Target, the NUDIX-family ADP-ribose pyrophosphatase YjhB: MTATPASFPVSVKGVAVRDGRVLLLRNERSEWELPGGRIERGESPEECLVREVAEETGWRVRAGPILDSWIYHIAAVDRSVFVVTYGCHPDDCGDPVASHEHNDIGLFSPAEAADLHMPDGYKHSIGRWFTMLSGDSNRDRS

Starting design, a 67-residue minibinder: NSVDEFFAKILQMYSVASEYFPDDEEAYKEIIELIKEAMKSASPEQRRLLQKLLEAVEEALEEVQNQ

In silico complex, binder last:
């Protein structure tokens, strides 16, 4: 019997927001997802996040706070991963450009993202980050 | 912050174990002990995040023990 990977390999995902819109990628199953992926050997989760967002979207980001973690069962392939989501702070980069690994890329308001075909865990993380960002800037302005 | 750094360090340890040393029962046990100790001083939100990681590592350990 060959060795198999653990039940829940880690996937690090980033919620990157610019001008009130979240950066999302569309996969081959027409599902929207957060950019991110597997941690490479010798890499911290934050280094993984920065690398994956750059590779997949062309954006340079700085890792922000951890937003959520959960076991995500991917029904289509009957696999489970342990997902950790981070808030992200993009640098002043140009328009994002999807790598050939994804079918589409977009910037969405919170309302638009809520209506996308996308796993609920990602939608929850997006909501958490927008709430946290709004709280930071939500001082009395009269 | 230091609590996010601690979570990330434990997460990295689990990622290494699960990807490269999936049969290392002692590594999973060590990670479980680290998580449980961290939960004693964590905020309620940080305990929630750690509890989810604990569940994942415990399932990985059970898988190894049942091989």
């Amino acid at each position: 019997m060959t060795a198999t990977p653990a039940s829940f390999p880690v996937s690090v995902k980033g919620v990157a927001v610019r001008d009130g819109r979240v950066l999302l990628l569309r996969n081959e199953r027409s599902e929207w997802e957060l950019p991110g992926g597997r941690i490479e050997r010798g890499e911290s989760p934050e280094e993984c996040l920065v690398r994956e967002v750059a590779e997949e979207t062309g954006w340079r980001v700085r890792a922000g706070p951890i937003l959520d973690s959960w076991i995500y069962h991917i029904a289509a392939v009957d696999r489970s991963v342990f997902v950790v989501t981070y808030g992200c702070h993009p640098d002043d980069c140009g328009d994002p450009v999807a790598s050939h690994e994804h079918n589409d890329i977009g910037l969405f308001s919170p309302a638009e993202a809520a209506d996308l075909h996308m796993p609920d865990g990602y939608k929850h993380s997006i909501g958490r980050w927008f709430t946290m960002l709004s709280g930071d800037s939500n001082r009395d302005r009269s | 912050n230091s609590v996010d750094e601690f979570f990330a360090k434990i997460l990295q340890m689990y990622s290494v174990a699960s990807e490269y040393f999936p049969d290392d029962e002692e590594a999973y046990k060590e990670i479980i002990e680290l998580i449980k100790e961290a939960m004693k001083s964590a905020s309620p939100e940080q305990r929630r995040l750690l509890q989810k990681l604990l569940e994942a590592v415990e399932e990985a350990l059970e898988e190894v023990q049942n091989q």

The site centred on a hydrophobic patch of the target, including Val10, Pro45, Ile66, Phe82 and Val84. Binder helix 1 lay across it and reached target Arg38 and Arg41, while helix 3 followed the target strand bearing Asp68 and Ser69, near Arg128. All structures and outcomes here were computed by structure prediction, not measured in an assay. Each candidate was compared with the parent sequence, the best binder design up to that point.

## Candidate 1

Adding D4M, S15M, Y20E and E59G was predicted to make binding much weaker. Glu20 formed a salt bridge with target Arg41, and Met15 reached target Ile39. However, Met4 lost aspartate's hydrogen bond to the target's Ile66 backbone, and Gly59 had no side chain to rest on target Phe8.

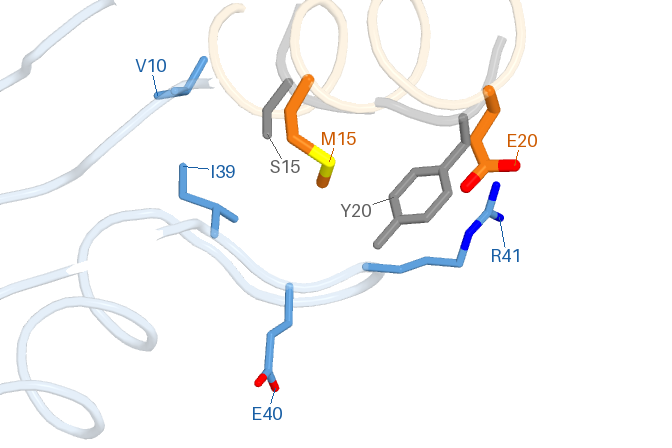
S15M and Y20E beside target Val10, Ile39 and Arg41, with old side chains gray, new ones orange and target residues blue. Only one of the repeated predictions is pictured each time, with dashes for its possible hydrogen bonds; the text follows the consensus of the predictions, so the two can differ.

## Candidate 2

The model said F7M, A8Y, Y20A and L53I greatly weakened the interface. It could not place the binder reliably, so the new contacts were unknown. Ala8 had sat against target Pro45, where a tyrosine may have been too bulky.

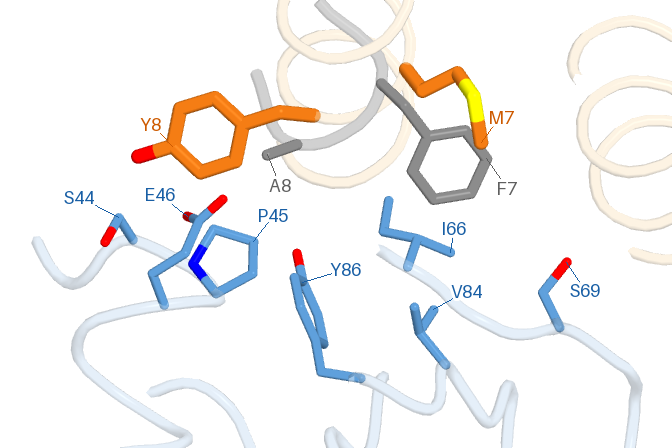
A8Y and F7M near target Pro45, Ile66 and Val84.

## Candidate 3

Introduced together, S18Q, E19Q and E59A impaired predicted binding. Gln19 traded a salt bridge with target Arg38 for a hydrogen bond to the target's Ile39 backbone. Gln18 touched target Pro9, and Ala59 still met target Phe8. These modest changes did not clearly explain the decline.

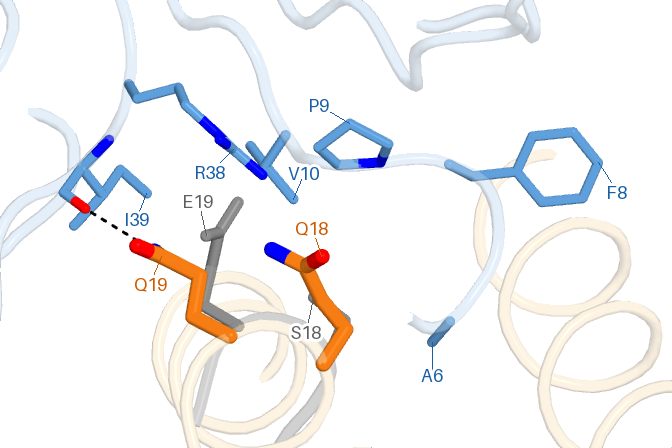
S18Q and E19Q near target Pro9, Arg38 and Ile39.

## Candidate 4

Versus the parent sequence, S18Q with E55R was expected to bind worse. The binder docked differently, and neither new side chain held a lasting contact with the target, leaving the cause unclear.

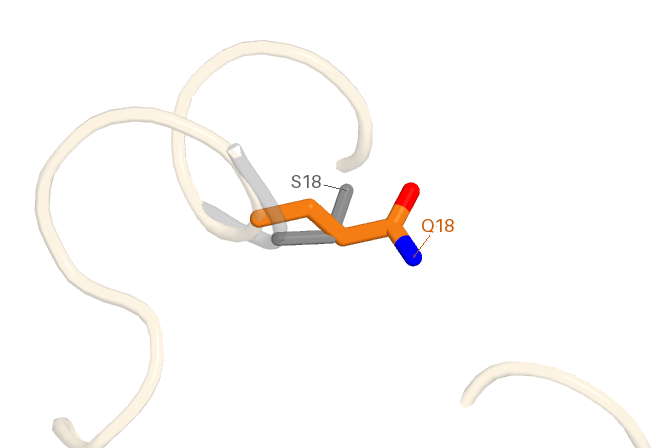
S18Q, with the old binder overlaid on the new pose and no target residue near enough to draw.

## Candidate 5

Engineered into the parent sequence, S18Q, K29R and Q65E sharply loosened modelled binding. Gln18 only grazed target Glu28, and the other mutated residues stayed off the interface. The binder shifted, losing Ser15's contact with target Val10, Glu19's salt bridge to target Arg38 and Leu49's backbone hydrogen bond to target Ser69.

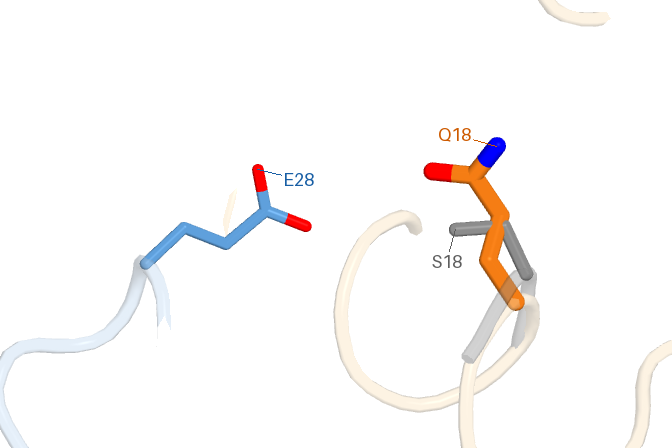
S18Q near target Glu28, with the old binder overlaid on the new pose.

## Candidate 6

Adding F7M, L11I and K52I was predicted to weaken binding. Leu11 had filled the hydrophobic centre, but isoleucine, branched nearer the backbone, no longer reached target Val10 or Phe82. Met7 lost target Val84, and Ile52 left target Ser69 and Phe82 for Trp70. Staying hydrophobic was apparently not enough without the matching shape.

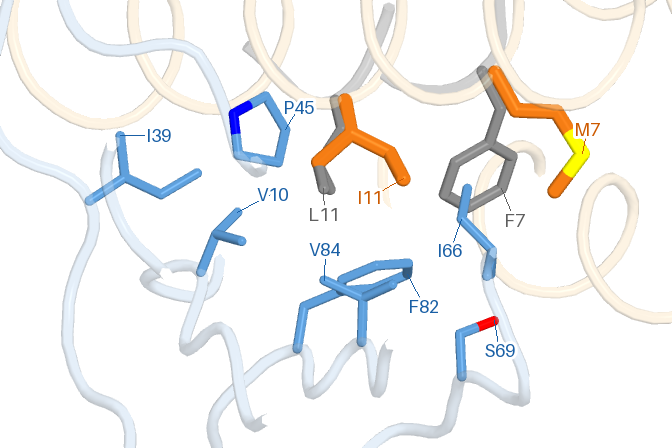
L11I and F7M among target Val10, Pro45, Ile66, Phe82 and Val84.

## Candidate 7

According to the model, Q12D and E63N severely weakened the interface, and no dependable pose emerged. Gln12 had hydrogen-bonded to the target's Glu43 backbone. Aspartate cannot donate that bond and would bring negative charge toward a glutamate, a plausible but unisolated cause.

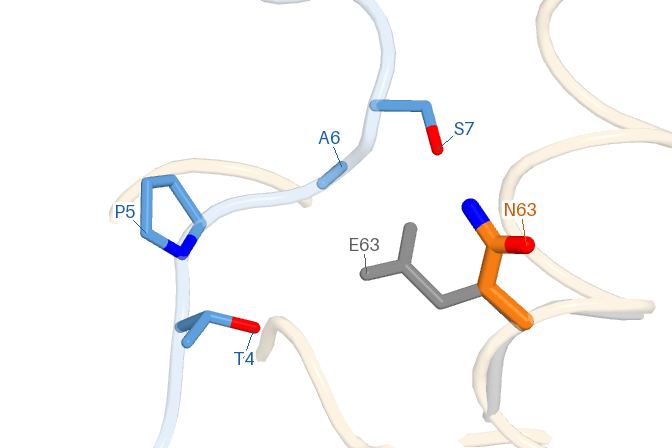
E63N near target Thr4, Pro5 and Ala6, with the variant overlaid on the earlier pose.

## Candidate 8

When introduced into this binder, F7K, Y20I, L53A and E59D greatly impaired predicted binding. The binder's placement was uncertain. Lysine probably suited target Ile66 and Val84 poorly, and alanine offered less surface than Leu53 had presented to target Phe82.

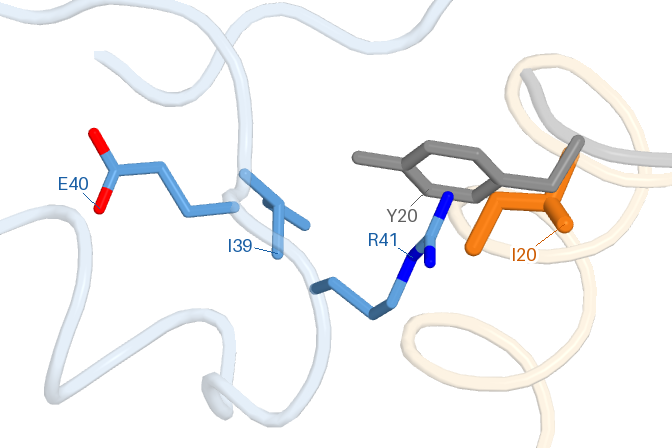
Y20I near target Arg41, with the variant overlaid on the earlier pose.

## Candidate 9

Compared with the parent sequence, Q12S, Y14F, A38Q and E59A were expected to bind about equally well, and were not kept. Ser12 lost the hydrogen bond to target Glu43. Phe14, lacking a hydroxyl, lost the bond to the target's Phe8 backbone but nestled against target Phe8, Val10 and Phe82. Binder Ser18 now bonded to that backbone, perhaps compensating.

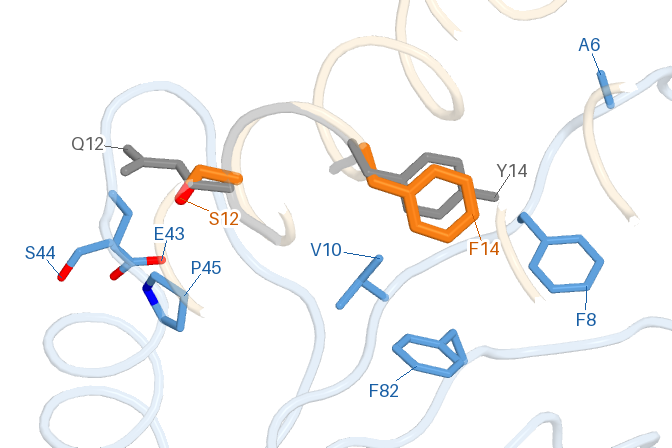
Y14F and Q12S near target Phe8, Val10, Glu43 and Phe82.

## Candidate 10

Built into the parent sequence, N1D, Y14L, E19Q and E59A loosened modelled binding. Leu14 touched target Val10 and Phe82 but offered neither ring nor hydroxyl to target Phe8. Gln19 gave up the salt bridge to target Arg38 without a firm replacement, and binder Phe7 slipped off target Val84.

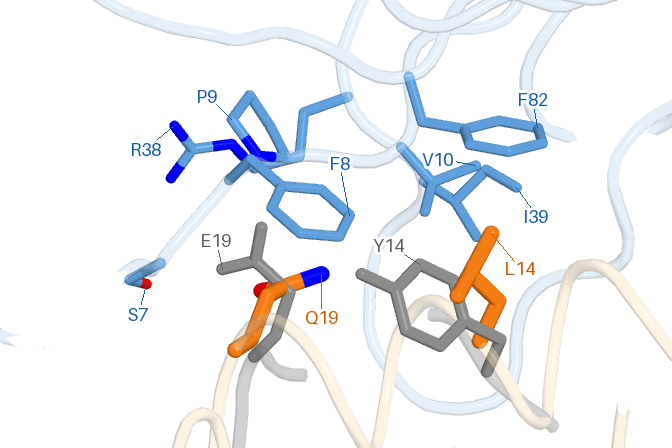
Y14L and E19Q near target Phe8, Val10, Arg38 and Phe82.

## Candidate 11

Adding D4K, Y14V, L49N and A56L was expected to make binding far weaker. No trustworthy complex was obtained. Polar asparagine may have replaced Leu49 poorly against target Ile66, and leucine may have crowded the space Ala56 occupied among target Phe8, Ile71 and Phe82.

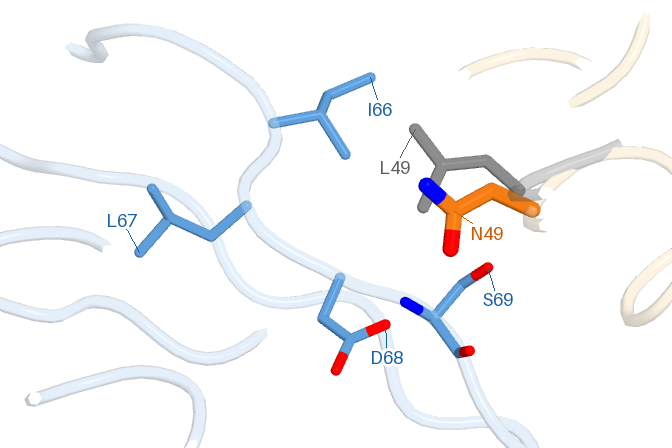
L49N near target Ile66, Asp68 and Ser69, with the variant overlaid on the earlier pose.

## Candidate 12

The model indicated that Q12M, S15T, L53V and E59K weakened the interface drastically, and it settled on no convincing pose. Methionine could not reproduce Gln12's hydrogen bond, and the shorter Val53 may have fallen short of target Phe82.

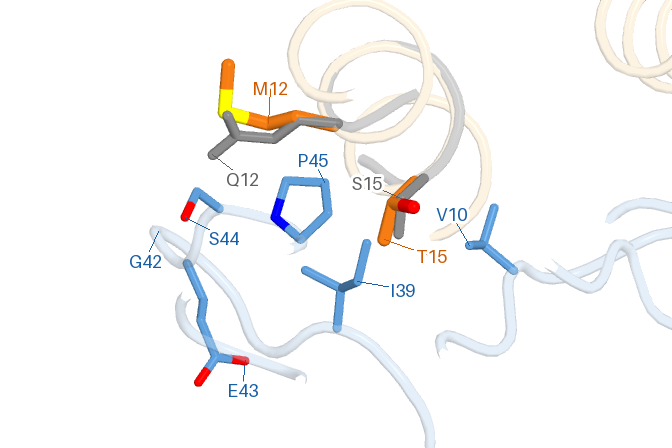
Q12M and S15T near target Val10 and Glu43, with the variant overlaid on the earlier pose.

## Candidate 13

Once introduced, Q12G, E19M and E55K strongly impaired computed binding. The binder adopted another pose, without Gln12's hydrogen bond to target Glu43 or Glu19's salt bridge to target Arg38. Glycine may also have destabilised helix 1.

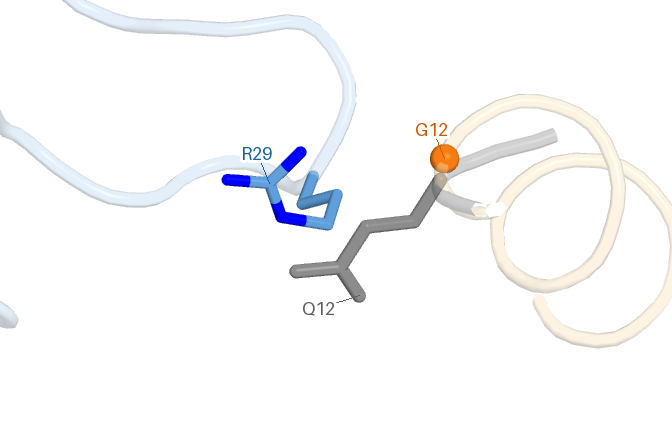
Q12G near target Arg29, with the old binder overlaid on the new pose.

## Candidate 14

Versus the parent sequence, E19Q, E45H and K52T were predicted to bind better, and all were carried forward. Gln19 hydrogen-bonded to the target's Ile39 backbone. His45 lay against target Arg128, hydrogen-bonding to it and to the target's Leu67 backbone. Thr52 retained lysine's contact with target Phe82 and added hydrogen bonds to the side chain and backbone of target Ser69.

Salt bridges to target Arg38, Asp68 and Arg128 disappeared. Close-fitting hydrogen bonds may have outweighed them, since exposed ion pairs often contribute little in water.

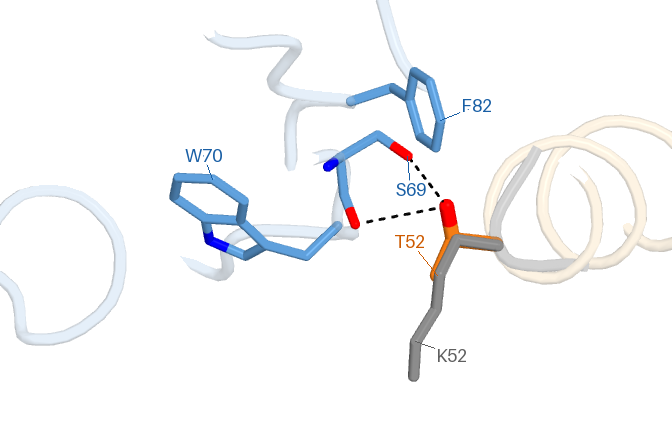
K52T beside target Ser69, Trp70 and Phe82.

## Candidate 15

Engineered into the new parent sequence, Y14L, S15V, S18E and Y28H greatly loosened predicted binding. Val15 reached target Ile39 and Glu18 bonded to the target's Phe8 backbone, but Leu14 lost tyrosine's contacts with target Ser7 and Phe8. Binder His45 also let go of target Leu67. Both candidates carrying Y14L had declined, suggesting that the ring mattered.

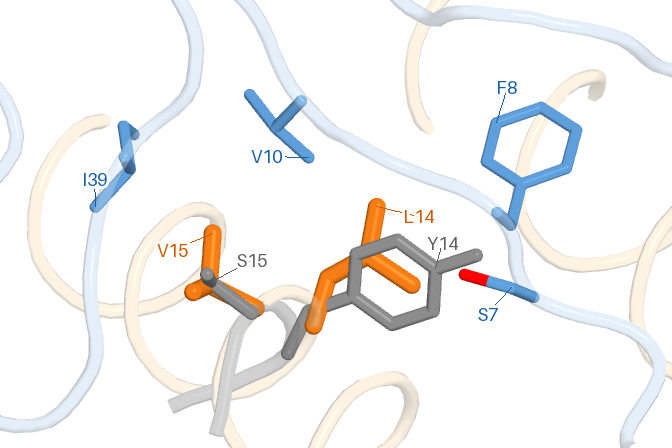
Y14L and S15V near target Ser7, Phe8, Val10 and Ile39.

## Candidate 16

Adding Y20W, F21D, R48Q and T52I was predicted to make binding much weaker. Trp20 stayed on target Arg41, but Ile52, with no hydroxyl, left target Ser69 for Ile71. The binder shifted, and helix 1 lost contacts with target Val10, Glu43 and Pro45.

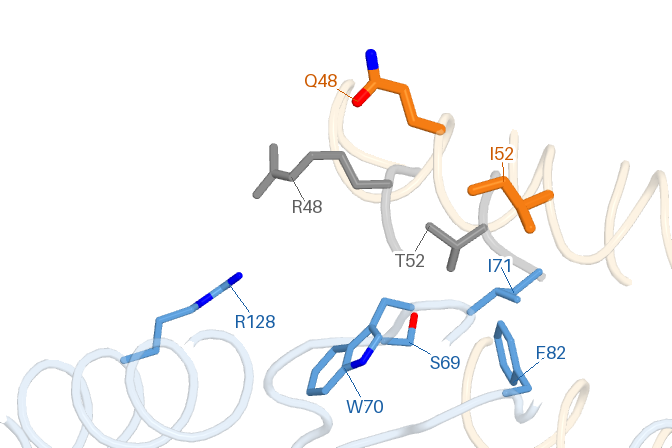
T52I and R48Q near target Ser69, Ile71, Phe82 and Arg128.

## Candidate 17

The model said V16Y and E59A strengthened the interface, and both joined the parent sequence. Val16 had made no lasting contact, whereas Tyr16 lay against target Arg41, a favourable partner for aromatic rings. Ala59 still touched target Phe8, though Thr52 lost its bond to the target's Ser69 backbone. Tyr16 seemed the likelier contributor, but was never tested alone.

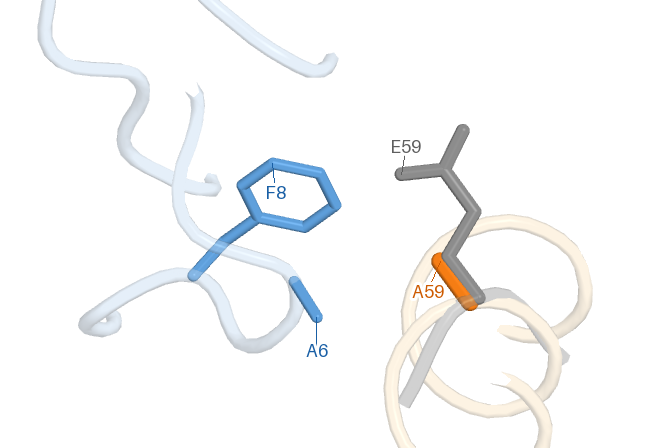
E59A beside target Ala6 and Phe8.

## Candidate 18

When introduced into this binder, F6M, S18Q, I35T and V57A improved predicted binding, and all were kept. Ser18 had only brushed target Ser7, while the longer Gln18 hydrogen-bonded to it and to the target's Phe8 backbone. Thr52 regained its bond to the target's Ser69 backbone. The other mutations lay off the interface and may have acted indirectly. S18Q had accompanied earlier declines, so any benefit probably depended on its surroundings.

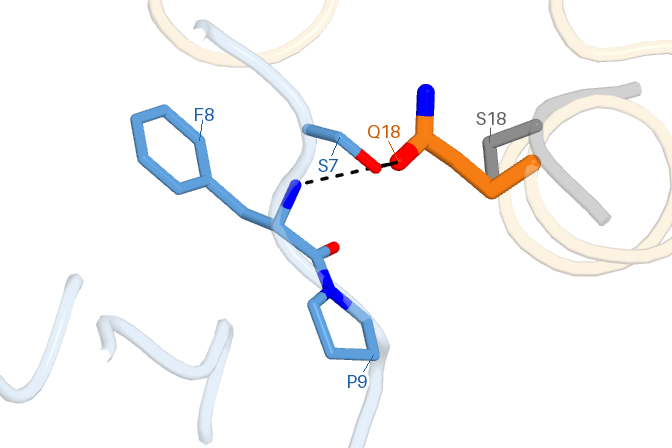
S18Q beside target Ser7, Phe8 and Pro9.

## What the predictions favoured

Candidate 18 was the best overall, with a confidently modelled interface and much stronger predicted binding than the start. It carried F6M, V16Y, S18Q, E19Q, I35T, E45H, K52T, V57A and E59A.

Final sequence: NSVDEMFAKILQMYSYAQQYFPDDEEAYKEIIELTKEAMKSASPHQRRLLQTLLEAAEAALEEVQNQ

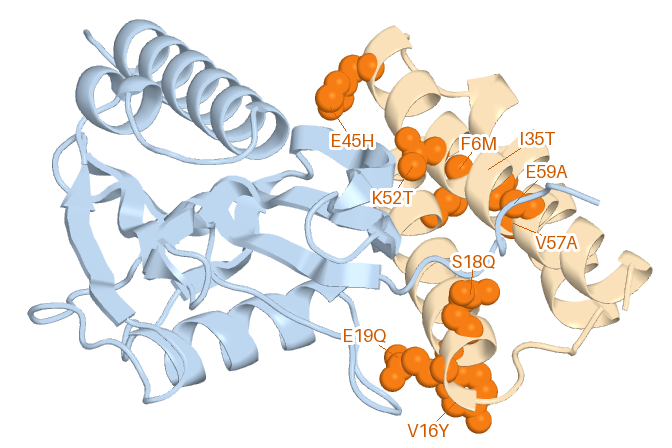
The final complex, with the target pale blue, the binder pale orange and side chains that differ from the start as orange spheres.

The predictions favoured a closely fitted hydrophobic centre: binder Phe7, Leu11, Leu49 and Leu53 over target Val10, Pro45, Ile66, Phe82 and Val84, flanked by small alanines at positions 8 and 56. They also favoured aromatic rings at binder position 14, near target Val10, and at positions 16 and 20, against target Arg41.

Around that centre, the preferred side chains were hydrogen bonders able to reach the target's backbone: Gln12 to Glu43, Gln18 to Phe8, Gln19 to Ile39, His45 to Leu67 and Thr52 to Ser69. The starting salt bridges appeared replaceable.

The predictions argued against shrinking, reshaping or adding polarity to the central hydrophobic residues, enlarging the flanking alanines, removing the ring at position 14, or placing isoleucine at position 52. Because mutations always came in groups, each of these preferences remained an inference.